# An antibody Fv against a DUF6894 domain-containing protein from Rhizobium radiobacter

Target sequence: MPRYFFHVRDAEGLSVDTEGAMLSDDERACIEAVQAAREMLAEKILKNEVVDGAEFEVVRGDGVLVAKIPLKSVVRFE

Starting Fv, numbered sequentially along each chain: VH: EVQLVESGGGLVQPGGSLRLSCAASGLSLSDNSLSWVRQAPGKGLEWVSVFWGDGTTYNADSVKGRFTISRDNSKNTLYLQMNSLRAEDTAVYYCARFNYYKGMDVWGQGTTVTVSS VL: DIQMTQSPSSLSASVGDRVTITCRASQSINGDVNWYQQKPGKAPKLLIYATKLLESGVPSRFSGSGSGTDFTLTISSLQPEDFAIYYCQEYDYNTNRITFGPGTKVDIK

All structures and changes in binding described here are computed, not measured.

## VH N32->T/G53->S/Y100->L

In the first trial, this variant is predicted to bind less readily than the starting design. VH Y100, in CDR-H3, hydrogen-bonds to target E57 and lies against E57, V59 and L65, whereas VH N32 and G53 only graze target D62. Leucine lacks both ring and hydroxyl, a plausible cost, but the variant has no reliable pose to test this against.

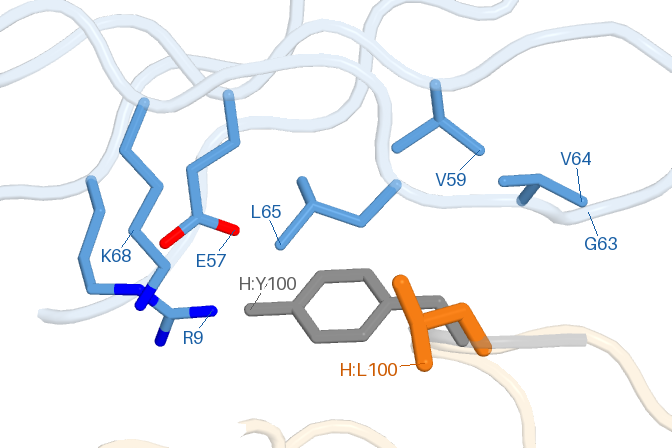
VH Y100->L overlaid near target E57, V59 and L65, with the old side chain gray, the new one orange and target residues blue. Here and below, any dashes link polar atoms that lie close in one sampled model; the description keeps to bonds found in a majority of the models.

## VH G53->K/D54->Y/Y101->R

With these changes, predicted binding gets worse. Tyrosine cannot keep the salt bridge from VH D54 to target R60, and arginine puts a charge where VH Y101 rests on target H7 and L14. Either could matter, as could the added bulk at VH 53, but the modelled placement is uncertain.

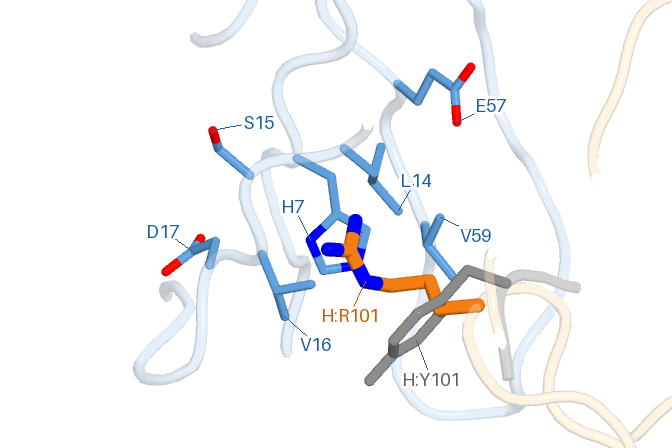
VH Y101->R overlaid near target H7, L14 and V16.

## VH D54->E/VL L53->F/VL Y93->F

This combination appears to boost predicted binding and becomes the best design so far. In CDR-H2, the longer VH E54 keeps the salt bridge and also lies along target R60, while the VH G53 backbone gains a hydrogen bond to target D62. VL F53 in CDR-L2 rests on target L14, which leucine only brushed. VL F93 in CDR-L3 meets target L65 and V66 instead of L65 and K68. Closer packing may explain the gain, though no one change can be credited.

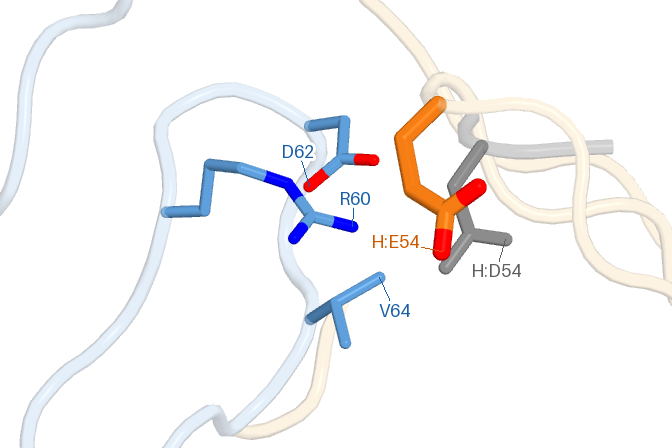
VH D54->E beside target R60, D62 and V64.

## VH W52->Y/Y101->V

The variant is predicted to associate more readily than the best design so far, and replaces it. Either ring at VH 52 covers target V64. VH V101 retains target H7 and L14 but gives up the contacts with E57 and V59 that the tyrosine had acquired. Meanwhile VH Y100 gains a hydrogen bond to target R9 and packing on V59, and VL N30 bonds to target E55. The smaller valine may leave its neighbour room to settle.

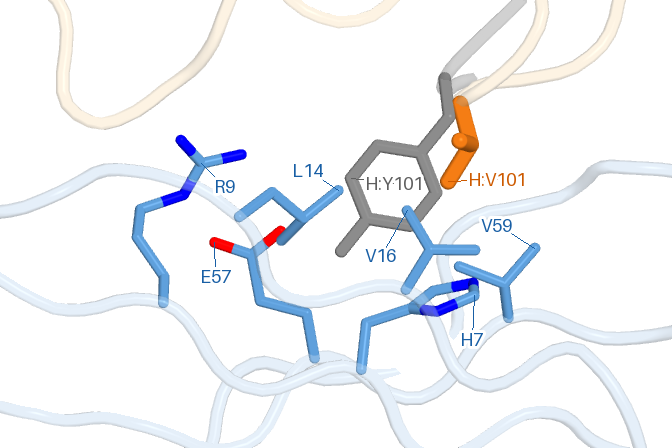
VH Y101->V among target H7, L14, E57 and V59.

## VH Y100->G/VL Y91->R

Here, predicted binding gets far worse, and the pose shifts. Glycine loses the tyrosine's contacts with target R9, E57, V59, G63 and L65, bonding instead through its backbone to H7 and G61. VL R91 meets target G63, where VL Y91 lay against L65. New contacts form elsewhere, but VH S33 loses its backbone pairing with target D62. The two rings probably help hold the Fv in register.

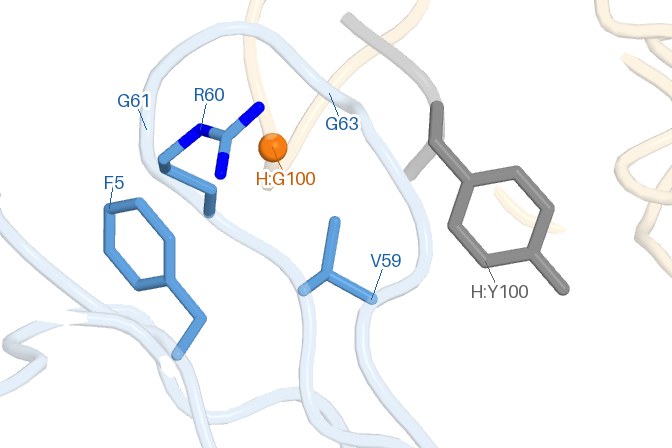
VH Y100->G near target F5, V59, G61 and G63, with the earlier binder overlaid on the new pose.

## VH F98->T/N99->T

In the prediction, this pair appears to compromise binding severely. Direct contacts change little: VH 98 remains marginal, and VH 99 still lies against target G63. However, the backbone bond from VH S33 to target D62 and the bond from VH Y100 to target R9 disappear. The original residues may support the shape of CDR-H3 in a way that two β-branched threonines cannot.

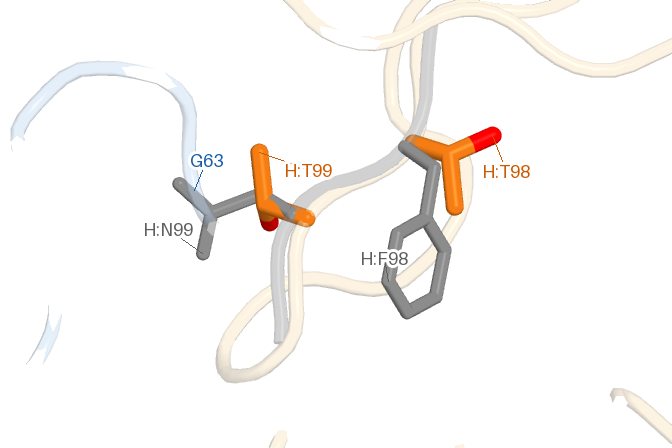
VH F98->T and N99->T near target G63.

## VH Y100->F/VL F93->S

This variant is expected to bind far less readily than the best design so far, and has no dependable pose. Phenylalanine at VH 100 lacks the hydroxyl needed for the bonds to target R9 and E57. Serine at VL 93 removes a ring spanning target L65, V66 and K68. The two losses cannot be separated.

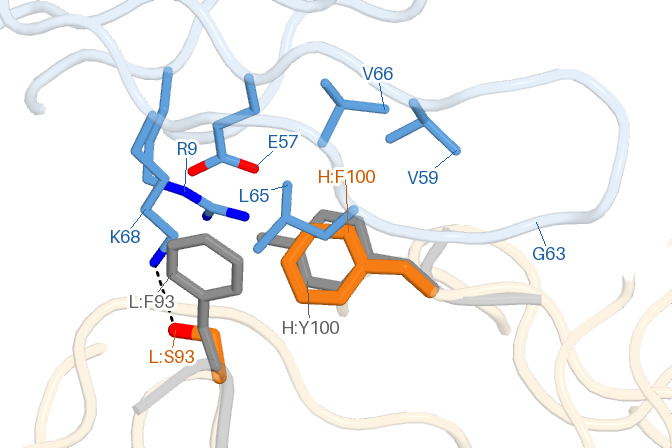
VH Y100->F and VL F93->S near target R9, E57, L65, V66 and K68.

## VH Y52->W/VL F93->Y

When both positions revert to their starting residues, predicted binding gets better, giving a new best design so far. VH W52 covers target V64, as the tyrosine did. VL Y93 keeps the packing on target L65, V66 and K68 and adds a hydrogen bond to the V66 backbone. Its hydroxyl, satisfying a polar group on the strand, is a plausible source of the gain.

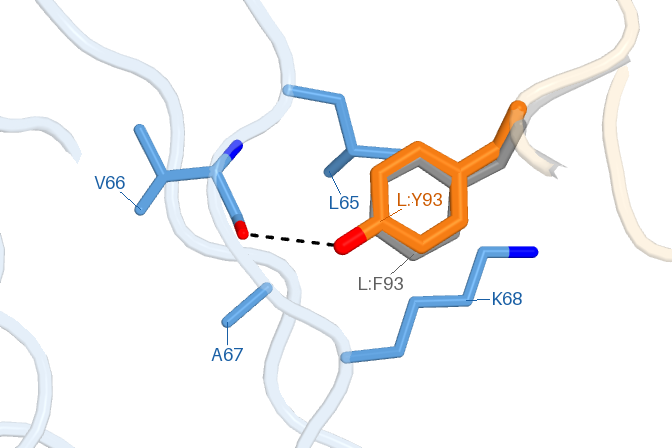
VL F93->Y beside target L65, V66, A67 and K68.

## VH D31->E/Y100->K

These changes appear to weaken predicted binding greatly, leaving no trustworthy pose. VH D31 has only slight contact with target G61 and D62, so VH 100 is the likelier cause. Lysine could pair with target E57, but it would bring positive charge near R9 and offer no flat face to V59 and L65.

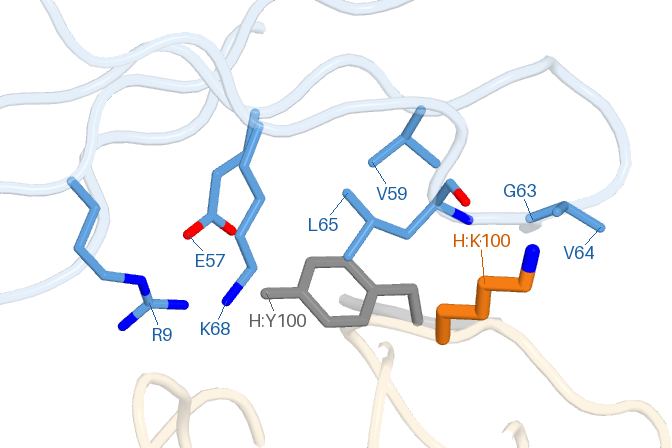
VH Y100->K overlaid near target R9, E57, V59 and L65.

## VH S33->A/VL F53->I

The variant is predicted to associate far less readily. In CDR-H1, VH A33 keeps the backbone pairing with target D62 but loses the serine's additional bond to that backbone. VL I53 hardly reaches target V16, on which the phenylalanine now rests. VH E54 also comes close to the like-charged D62, and VL Y93 loses target V66 and K68. Two modest changes thus seem to unsettle a wide area.

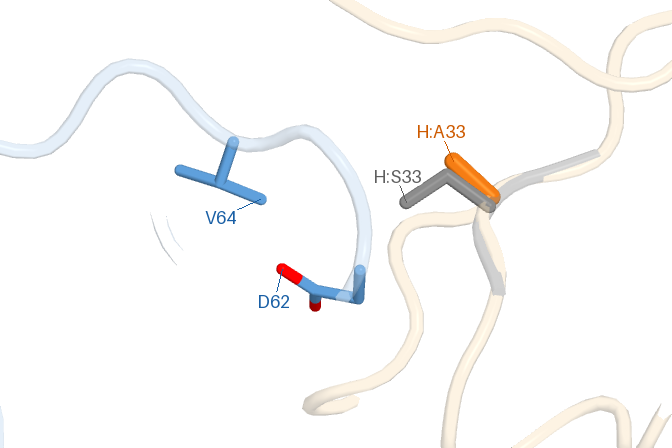
VH S33->A beside target D62 and V64.

## VH W52->Y/VL R97->Q

For this pair, predicted binding stays about where it was, and the best design so far is retained. Both rings at VH 52 cover target V64, and neither residue at VL 97 makes a lasting contact. This suggests that VH 52 accepts either aromatic, and that the earlier gains involving it owe more to VH V101 and VL Y93.

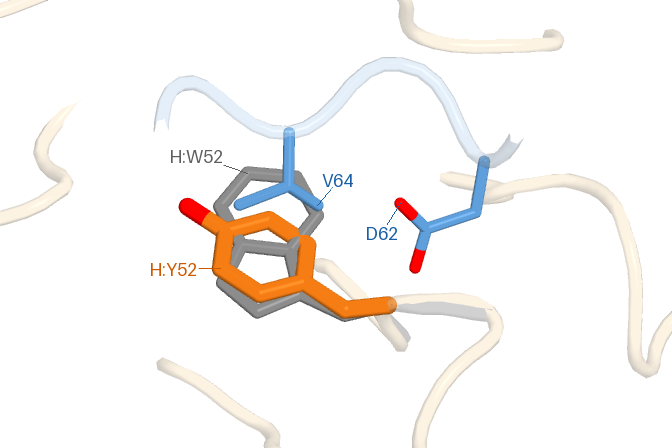
VH W52->Y beside target D62 and V64.

## VH E54->L/VH N99->Q/VL Y93->M

Together, these changes appear to compromise predicted binding heavily. Leucine cannot form the salt bridge to target R60, glutamine lengthens a side chain lying against target G63, and methionine lacks the ring and hydroxyl used along target L65, V66 and K68. Without a reliable pose, their shares remain unknown.

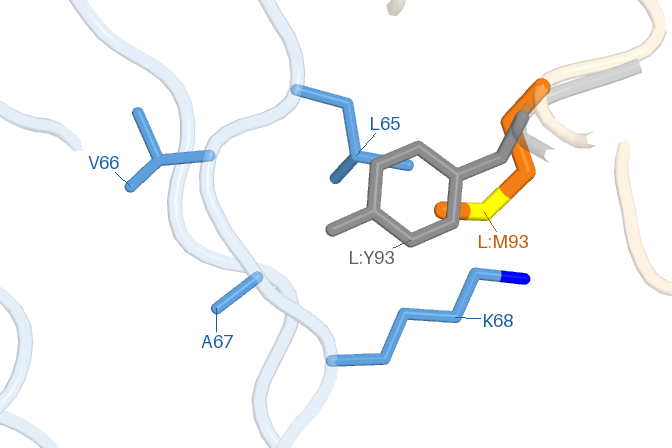
VL Y93->M near target L65, V66, A67 and K68.

## VH E54->D/VL D32->S/VL K52->N

This variant is predicted to bind far less readily, and its placement is uncertain. Serine removes the salt bridge from VL D32, in CDR-L1, to target R9. Asparagine may be too short to replace the bond from VL K52 to the target E12 backbone. Aspartate at VH 54 already paired with target R60 in the starting design, so the VL changes seem the stronger suspects.

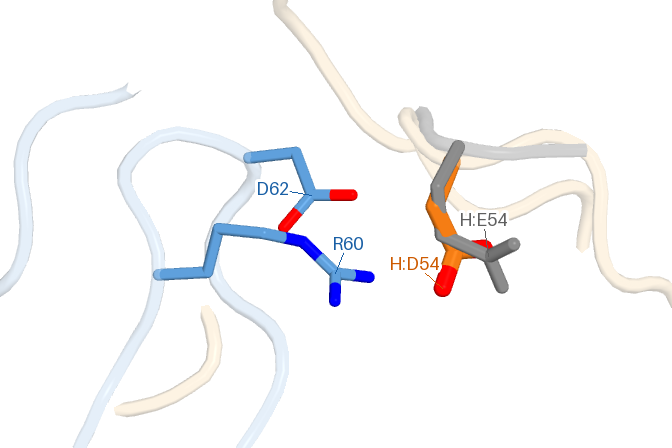
VH E54->D overlaid near target R60 and D62.

## VH N32->S/VL G31->N

With this pair, predicted binding gets far worse and no convincing pose emerges. VH N32 only skims target D62, and VL G31 target R9, so the contacts do not explain the loss. An effect on loop shape is possible.

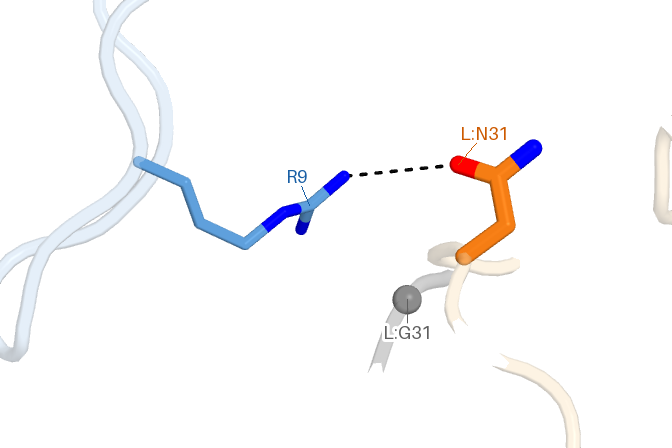
VL G31->N near target R9.

## VL D32->T/Y93->S

These changes appear to reduce predicted binding sharply, again without a dependable pose. Threonine has no charge to pair with target R9. Serine keeps a hydroxyl but is probably too short to reach the target V66 backbone or cover L65 and K68.

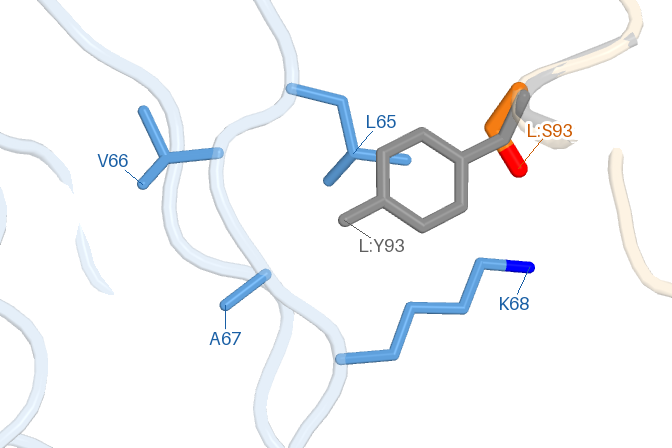
VL Y93->S overlaid near target L65, V66, A67 and K68.

## The final design

The best design overall comes from the eighth trial and differs from the start by VH D54->E/VH Y101->V/VL L53->F. It is predicted to bind far better than the start, with a confidently modelled interface.

Final sequence: VH: EVQLVESGGGLVQPGGSLRLSCAASGLSLSDNSLSWVRQAPGKGLEWVSVFWGEGTTYNADSVKGRFTISRDNSKNTLYLQMNSLRAEDTAVYYCARFNYVKGMDVWGQGTTVTVSS VL: DIQMTQSPSSLSASVGDRVTITCRASQSINGDVNWYQQKPGKAPKLLIYATKFLESGVPSRFSGSGSGTDFTLTISSLQPEDFAIYYCQEYDYNTNRITFGPGTKVDIK

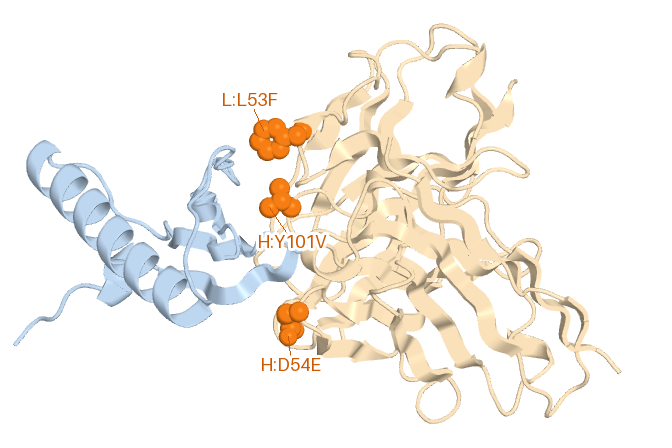
The final complex, with the target pale blue, the binder pale orange and side chains that differ from the start as orange spheres.

## What this target wants from a binder

The predictions favor a tyrosine at VH 100, packing on target V59 and L65 while bonding to R9 and E57, and another at VL 93, covering L65, V66 and K68 and bonding to the V66 backbone. Acidic side chains suit the target's arginines: VH E54 for R60 and VL D32 for R9. VH S33 and G53 hold target D62, and VL K52 reaches the E12 backbone. Nonpolar contacts come from tryptophan or tyrosine at VH 52 on target V64, a compact valine at VH 101 on H7 and L14, and phenylalanine at VL 53 near L14 and V16.

The predictions argue against replacing VH Y100, removing the ring at VL 93 or neutralizing either acid. They also suggest caution at VH N32, F98 and N99 and VL G31, where sparse contacts may conceal a structural role. Because every trial combines changes, these preferences for individual positions remain inferences.